Target, the general secretion pathway protein GspH from Cyanobacteriota: MMRNRLIQMFSLIFSRIDSCQNLQIGVGSMRRKCGSKPPSKQNFSPFFLGIMTLSLPVCFATSAEAQVSQAIKAKEAEGKQYVSSMNKAQQAYYSENTGFTSSIANLGLGMKPETPNYKYSISTGNKAVFNYGVSQQSNLKNFVGGVFLIGTTTRTIMCQTNAASKTKPPNPINKNGTLACGVNTVEVAR
Starting design, a 63-residue minibinder: SHLSKDELEIVEFYKNRVRFLAPQVSHREIDELFDRSKRYMRQGRMSMEEFMYYMDMVVDGLQ

Co-folded model of the target and the binder:
Amino acid sequence: MMRNRLIQMFSLIFSRIDSCQNLQIGVGSMRRKCGSKPPSKQNFSPFFLGIMTLSLPVCFATSAEAQVSQAIKAKEAEGKQYVSSMNKAQQAYYSENTGFTSSIANLGLGMKPETPNYKYSISTGNKAVFNYGVSQQSNLKNFVGGVFLIGTTTRTIMCQTNAASKTKPPNPINKNGTLACGVNTVEVAR
Amino acid sequence: SHLSKDELEIVEFYKNRVRFLAPQVSHREIDELFDRSKRYMRQGRMSMEEFMYYMDMVVDGLQ
Repeated sequence: MMRNRLIQMFSLIFSRIDSCQNLQIGVGSMRRKCGSKPPSKQNFSPFFLGIMTLSLPVCFATSAEAQVSQAIKAKEAEGKQYVSSMNKAQQAYYSENTGFTSSIANLGLGMKPETPNYKYSISTGNKAVFNYGVSQQSNLKNFVGGVFLIGTTTRTIMCQTNAASKTKPPNPINKNGTLACGVNTVEVAR
Repeated sequence: SHLSKDELEIVEFYKNRVRFLAPQVSHREIDELFDRSKRYMRQGRMSMEEFMYYMDMVVDGLQ
């Protein structure tokens, strides 16, 4: 099951990349790359257009400042990925244990609690748990995930700080079943 | 083209995530998938931002 799923996901990714090159083979003189330019004004379908826009550009990110910004985004991807995974693991943990854990080891993610980029931690609250990724570097933004018991199910929220810092962000909140990020943080994709 | 040290560290981060989440898949098979991904990036056929987007989807699909 898991092996087939992994191979299938990579096959879809590689097929998409290869399809962009196959479109170029038939023309000859001018080349267009799917990941570096918006689609032509001749759109085939909404799904095709949506896929093209998801491969958004870095074609002019060659300056030193653009390279530093891309390096910062790359390091922040670690923090986002781990805190998102902690949120999902807490939901699984809750479904098995009817409670959240304050132990990163109990989440079974094979992650270190501290990396060169982030220090990860967990705080339990009333019918909630908060998963933190706090920057070890002054130029990285921080992440806080919230998992809330609402009725008999859990819901998650993922928040990023507006500014870089080395301090723990404020917790997300549950306002009568509506989840929101705390002050100076914004919701990001889970 | 050349992948920077930071870019190679990101690739290793995702490779290790996949190794952990899909332990039934051999390290050689996983290495081949990530080696192919790196080749696409060296050729300019995939950006690092696109790679990270795809890997977030892969990791989500394994969890």

GspH is a pilin-like component of the type II secretion system, which bacteria use to export proteins. The binder's three helices sit against two helical stretches of the target. The first, from Met2 to Asp18, offers a greasy strip (Leu6, Phe10, Ile13, Phe14) edged by charged residues (Arg3, Arg5, Arg16, Asp18). The second, from Gln67 to Lys88, mixes small alanines with Lys75, Gln81, Tyr82 and Lys88. Nearby loops add Pro38 and Leu109.

Each candidate makes its swaps on the template, the best design so far. All structures and verdicts here are a prediction model's reading of the interface; nothing has been tested in a lab.

## Candidate 1: R36L/D60S

Arg36, in the binder's helix 2, lies on the target's Phe14 and forms a salt bridge with Asp18. Asp60, in helix 3, pairs with Lys88. R36L and D60S remove both charges.

The calculation strongly disfavors the pair, so the template stays as it was. Leu36 still rests on Phe14, but neither new residue can form a salt bridge. Losing two charge pairs at once is the likely problem, though their shares can't be separated.

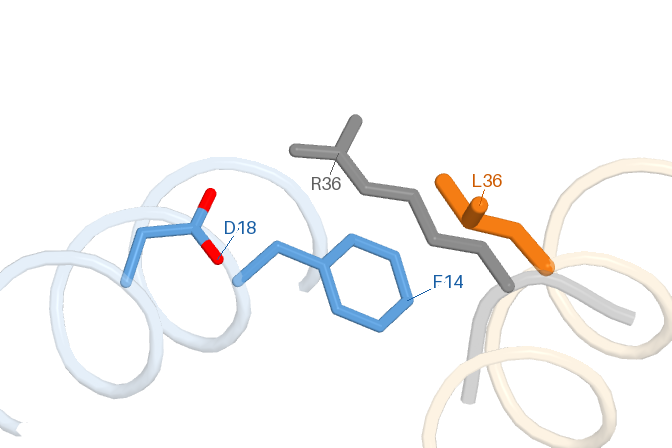
R36L in close-up, with the old side chain gray, the new one orange, and the target's Phe14 and Asp18 blue. Dashes in these pictures mark polar contacts in a single prediction; only those that persist from model to model count as bonds in the text.

## Candidate 2: R36W/G61K

R36W puts a large aromatic in place of the same arginine. G61K acts near the end of helix 3, where Gly61 makes a backbone hydrogen bond to the target's Arg5.

The predicted effect is negative, and the template is unchanged. Trp36 keeps Phe14 but loses the salt bridge with Asp18. Lys61 keeps the backbone bond and adds contact with Met9. A plausible reason is that tryptophan's bulk cannot replace arginine's charge beside Asp18.

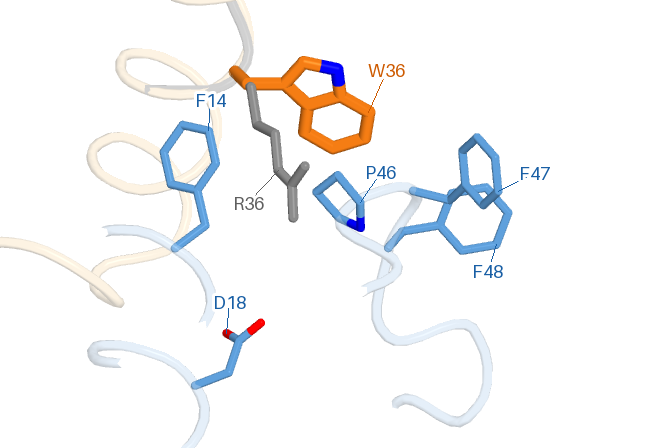
R36W in close-up, with the target's Phe14, Asp18, Pro46, Phe47 and Phe48.

## Candidate 3: E29M/V59K

Glu29, in helix 2, forms a salt bridge with the target's Arg3. Val59, in helix 3, leans on Gln81. The swaps are E29M and V59K.

This one is disfavored too, and the template holds. Met29 and Lys59 both end up without lasting target contacts, the modelled binder moves, and Phe13 loses Gln81 and Tyr82. Methionine has no charge to offer Arg3, which probably contributes.

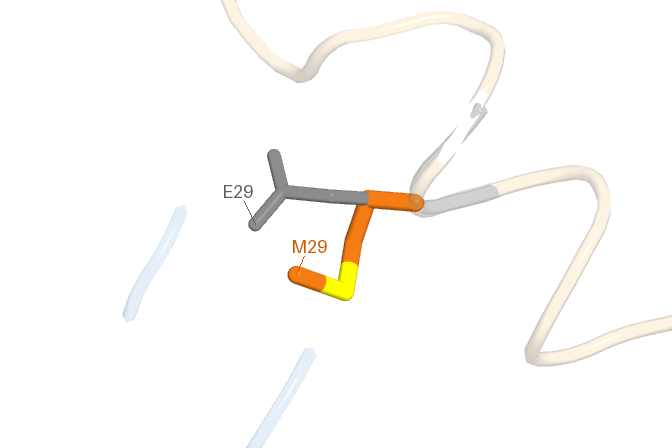
E29M in close-up, the old binder laid onto the new pose, with no target residue close enough to be drawn.

## Candidate 4: F20N/G61Y

Phe20, in helix 1, covers the target's loop at Gly108, Leu109 and Gly110. F20N makes it small and polar, while G61Y adds a bulky ring where Gly61 bonds to Arg5 through its backbone.

The verdict is negative, and neither swap is kept. Asn20 only grazes Leu109. Tyr61 lies against Arg5 and Met9, but the backbone bond is gone, and neighboring Leu62 loses Leu6 and Met9. Asparagine is likely too small and polar to cover Leu109 as phenylalanine does.

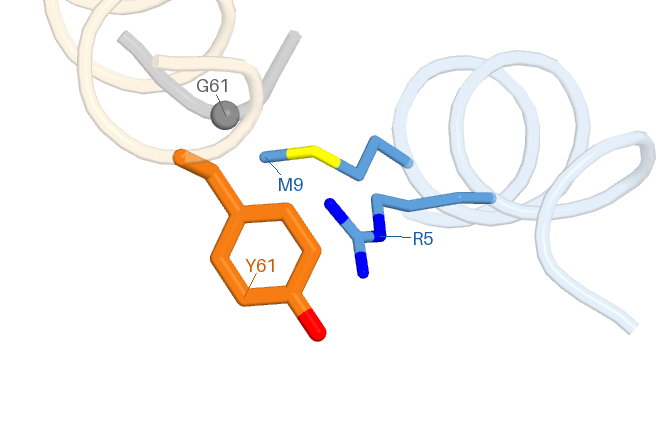
G61Y in close-up, with the target's Arg5 and Met9.

## Candidate 5: M52P/D56L

Both positions are in helix 3 and have only light contacts: Met52 with the target's Ala74 and Ala77, Asp56 with Gln81. The swaps are M52P and D56L.

The predicted effect is strongly negative, so the template carries on unaltered. Leu56 does gain Ala77 and Gln81, but Pro52 touches nothing lasting, the binder shifts, and Ile10 loses Ala74. Proline tends to break helices, which may outweigh whatever Leu56 adds.

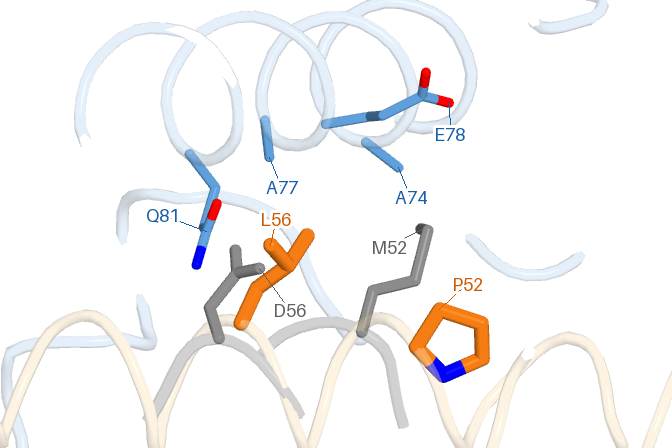
M52P and D56L in close-up, with the target's Ala74, Ala77, Glu78 and Gln81.

## Candidate 6: F13L/Q63E

Phe13, in helix 1, rests on the target's Glu78, Gln81 and Tyr82. Gln63, the binder's last residue, contacts and hydrogen-bonds Ser85. F13L trims the first; Q63E gives the second a negative charge.

The calculation strongly favors this candidate, and both swaps enter the template. The binder settles differently: Leu13 now meets Ala74 and Lys75, Ile10 adds Gln70 and Ala71, and Glu63 forms a salt bridge with Arg190 and a hydrogen bond to Gln81. The slimmer leucine may suit this alanine-lined stretch, but the two swaps arrive together and neither earns sole credit.

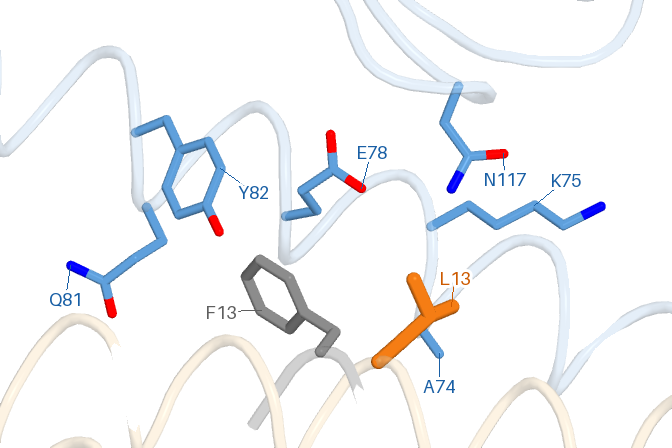
F13L in close-up, with the target's Ala74, Lys75, Glu78, Gln81, Tyr82 and Asn117.

## Candidate 7: D60E/E63Q

In the new template, Asp60 and Glu63 both pair with the target's Arg190. D60E lengthens one acid; E63Q neutralizes the other, restoring the original glutamine.

The calculation sees essentially no difference, and the template stays put. Glu60 finds no lasting partner, and Gln63 has only a light touch on Gln81. The pairing with Arg190 therefore seems to add little to the prediction.

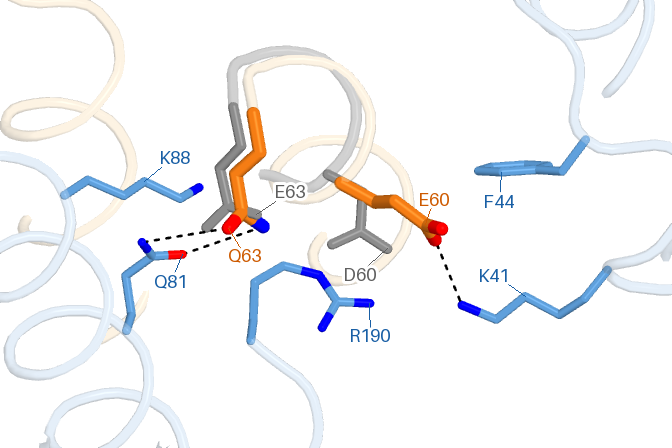
D60E and E63Q in close-up, with the target's Lys41, Phe44, Gln81, Lys88 and Arg190.

## Candidate 8: L33F/G44S

Leu33, in helix 2, nestles against the target's Leu6 and Phe10. Gly44, in the following loop, brushes Lys33 of the target. The swaps are L33F and G44S.

Strongly disfavored; nothing is carried forward. Phe33 keeps Phe10 but loses Leu6, and the binder moves enough to cost Arg36 its salt bridge, and Tyr40 its hydrogen bond, with Asp18. The larger ring may be too big for the space leucine fills.

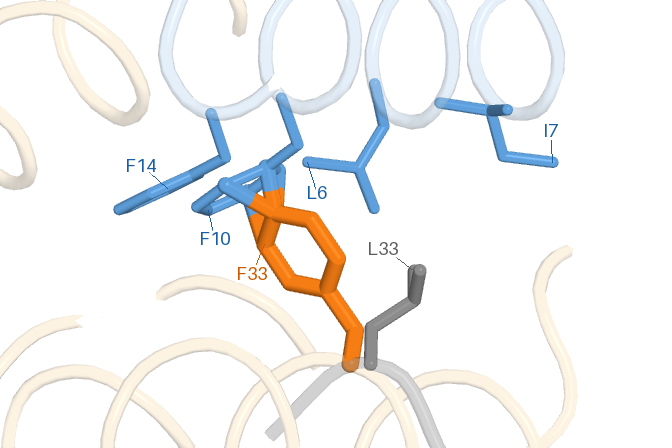
L33F in close-up, with the target's Leu6, Ile7, Phe10 and Phe14.

## Candidate 9: M52A/Y53F

Met52 now lies across the target's Gln70 and Lys73, while its helix 3 neighbor Tyr53 covers Pro38. M52A shortens one side chain; Y53F removes only a hydroxyl.

The predicted effect is strongly negative, and the template remains. Ala52 just reaches Gln70, and Phe53 leaves Pro38 for a glancing contact with Phe60. Alanine is probably too short to replace methionine's reach, though Y53F may share the blame.

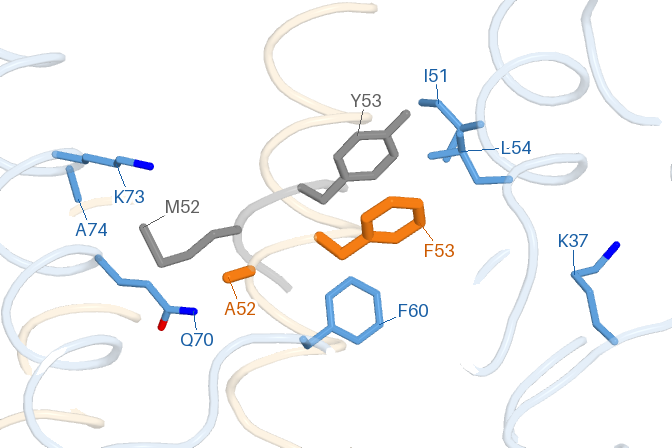
M52A and Y53F in close-up, with target residues including Pro38's neighbor Lys37, Phe60, Gln70 and Lys73.

## Candidate 10: Q24F/L33F

L33F returns, this time with Q24F. Gln24, in the loop between helices 1 and 2, lightly meets the target's Met2; Leu33 again contacts Leu6 and Phe10.

The calculation disfavors the combination, leaving the template as is. Phe24 finds no firm contact. Phe33 reaches Phe10, Ile13 and Phe14, but Phe34, Met55 and Val58 all lose Phe10. The bulky ring may be crowding out its neighbors.

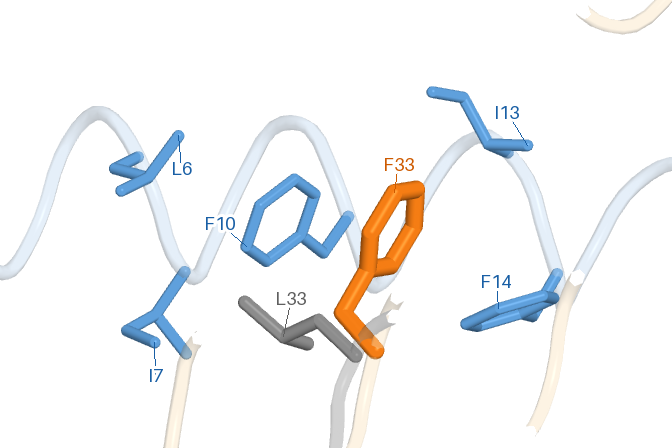
L33F in close-up, with the target's Leu6, Ile7, Phe10, Ile13 and Phe14.

## Candidate 11: Y54D/E63Q

Tyr54, in helix 3, sits on the target's Ile13. Y54D exchanges its ring for an acid, and E63Q again removes the charge facing Arg190.

The predicted effect is neutral, so the template does not change. Asp54 keeps Ile13 and gains a salt bridge with Arg16, while Gln63 retains only faint contacts. Opposite charges make Asp54 a sensible partner for Arg16, yet no overall gain is predicted.

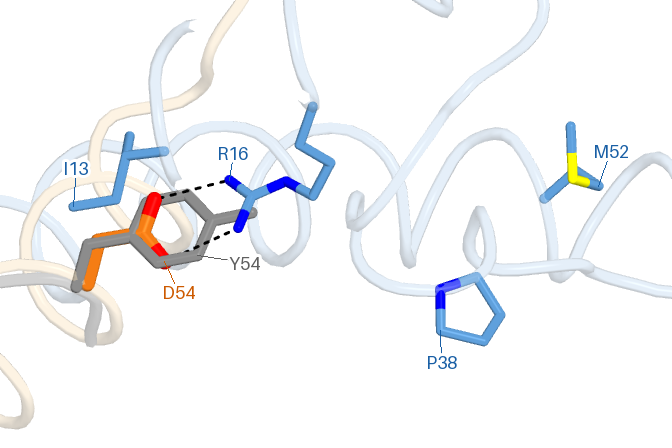
Y54D in close-up, with the target's Ile13, Arg16, Pro38 and Met52.

## Candidate 12: Y40N/Y54K

Tyr40, in helix 2, covers the target's Phe14 and Ile17 and hydrogen-bonds Asp18. Y40N replaces it, while Y54K puts a positive charge at position 54.

The verdict is negative, and the template keeps both tyrosines. Asn40 has no lasting contact, and Arg36 and Arg45 lose their salt bridges with Asp18. Lys54 does reach Ile13 and Phe14. Asparagine likely lacks the aromatic surface to cover Phe14 and Ile17.

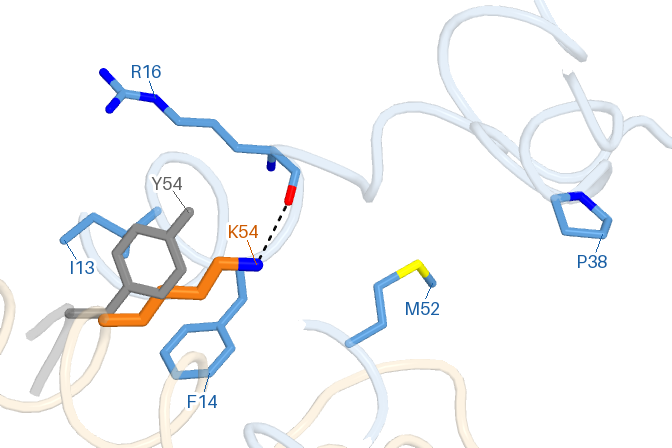
Y54K in close-up, with the target's Ile13, Phe14, Arg16, Pro38 and Met52.

## Candidate 13: F20L/Q43E

Phe20 now touches the target's Tyr82, Ser85 and Leu109. F20L keeps it greasy but smaller. Q43E adds a charge at the end of helix 2, where Gln43 has no firm target contact.

The calculation favors this pair, and both swaps join the template. Leu20 keeps Tyr82 and Leu109 but drops Ser85; Glu43 still touches nothing firmly. These contacts do not explain the gain, nor show which swap brings it.

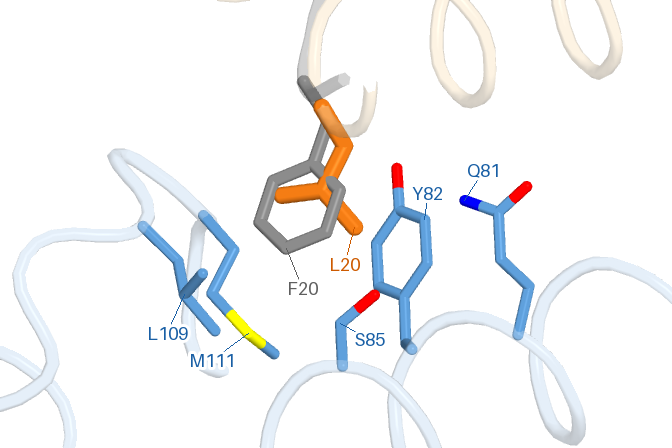
F20L in close-up, with the target's Gln81, Tyr82, Ser85, Leu109 and Met111.

## Candidate 14: E49Q/V59W

Glu49 and Val59, both in helix 3, make only light contact, with the target's Gln70 and Gln81 respectively. E49Q removes a charge; V59W adds a very large ring.

The predicted effect is strongly negative, and the template is retained. Gln49 behaves much like Glu49, while Trp59 gains no foothold. Elsewhere, Leu20 loses Leu109 and Leu62 loses Met9. Tryptophan may simply be too bulky here.

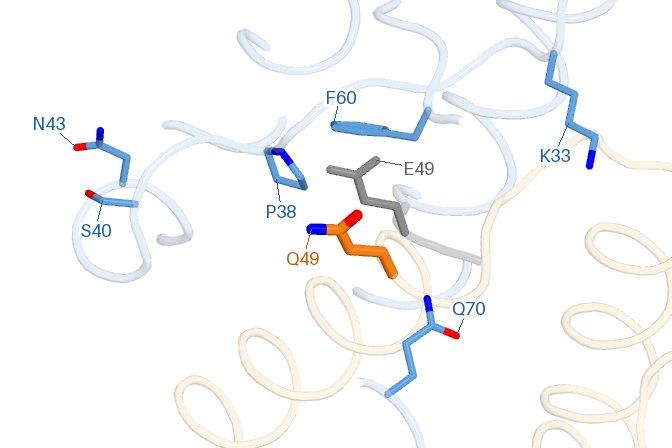
E49Q in close-up, with the target's Lys33, Pro38, Ser40, Asn43, Phe60 and Gln70.

## Candidate 15: L13K/E49L

Leu13 rests on the target's Ala74 and Lys75, and Glu49 lightly meets Gln70. L13K places a positive charge in helix 1; E49L makes a helix 3 position greasy.

Strongly disfavored, so neither swap is kept. The binder moves: Leu49 gains Tyr82, Leu109 and Met111, but Lys13 only skims Gln91 and Ala92, and Ile10 loses Gln70, Ala71 and Ala74. A lysine is a poor match for a spot beside Lys75, which may help displace helix 1.

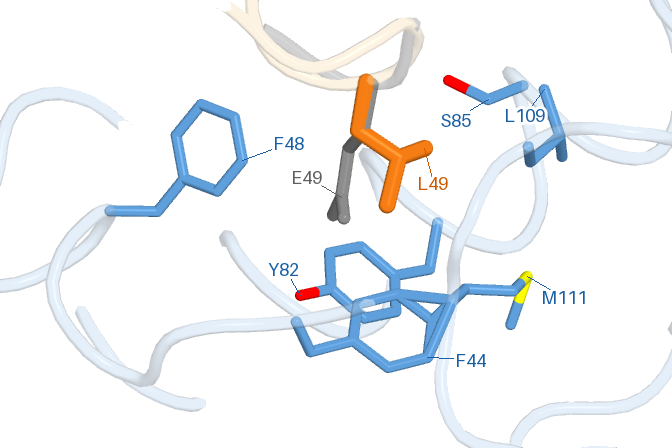
E49L in close-up, the old binder laid onto the new pose, with the target's Phe44, Phe48, Tyr82, Ser85, Leu109 and Met111.

## Candidate 16: Q24L/V25M

These loop neighbors face the start of the target's first helix: Gln24 meets Met2, and Val25 covers Arg3 and Leu6. The swaps are Q24L and V25M.

The calculation rates the result about equal to the template, which stands. Leu24 loses its hold on Met2, while Met25 keeps its contacts and adds Ile7. The longer methionine may offset what position 24 gives up.

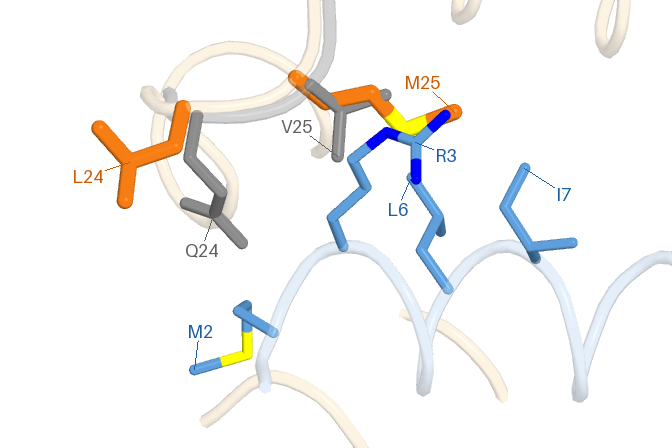
Q24L and V25M in close-up, with the target's Met2, Arg3, Leu6 and Ile7.

## What this target wants from a binder

The overall best is the template from candidate 13, carrying F13L, Q63E, F20L and Q43E. It is strongly favored over the starting design.

Final design: SHLSKDELEIVELYKNRVRLLAPQVSHREIDELFDRSKRYMREGRMSMEEFMYYMDMVVDGLE

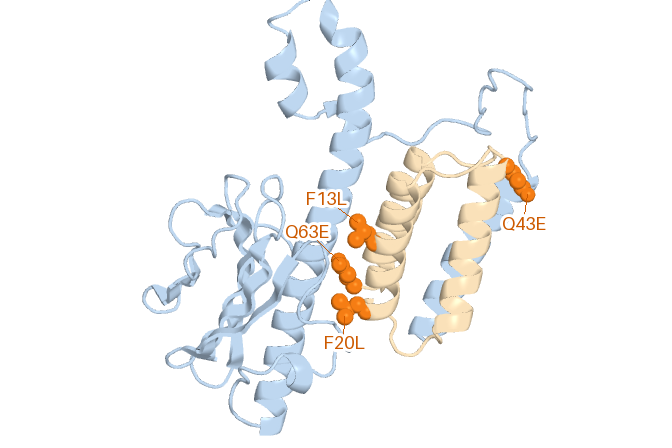
The whole final complex, target pale blue and binder pale orange, with the side chains that differ from the start as orange spheres.

The predictions favor a greasy core over the target's Leu6, Phe10 and Phe14. Leu33 is central to it, and both candidates with phenylalanine there fare worse. Tyr40 adds aromatic cover for Phe14 and Ile17.

Around that core, charges should match. Arg36 suits Asp18, and neither leucine nor tryptophan replaces it well; Glu29 suits Arg3. At position 54, an acid facing Arg16 is tolerated, while lysine appears only in a disfavored pair. The acids near Arg190 look optional.

Along the second target helix, the predictions favor a medium-sized greasy residue at 13, not lysine, and at 20, not asparagine. Met52 is best left alone, since proline and alanine both appear in strongly disfavored candidates. Val59 looks better compact than as lysine or tryptophan, and Gly61 better small than as lysine or tyrosine.

Nearly all these lessons come from paired swaps, so each is a lead to test singly, not a settled rule.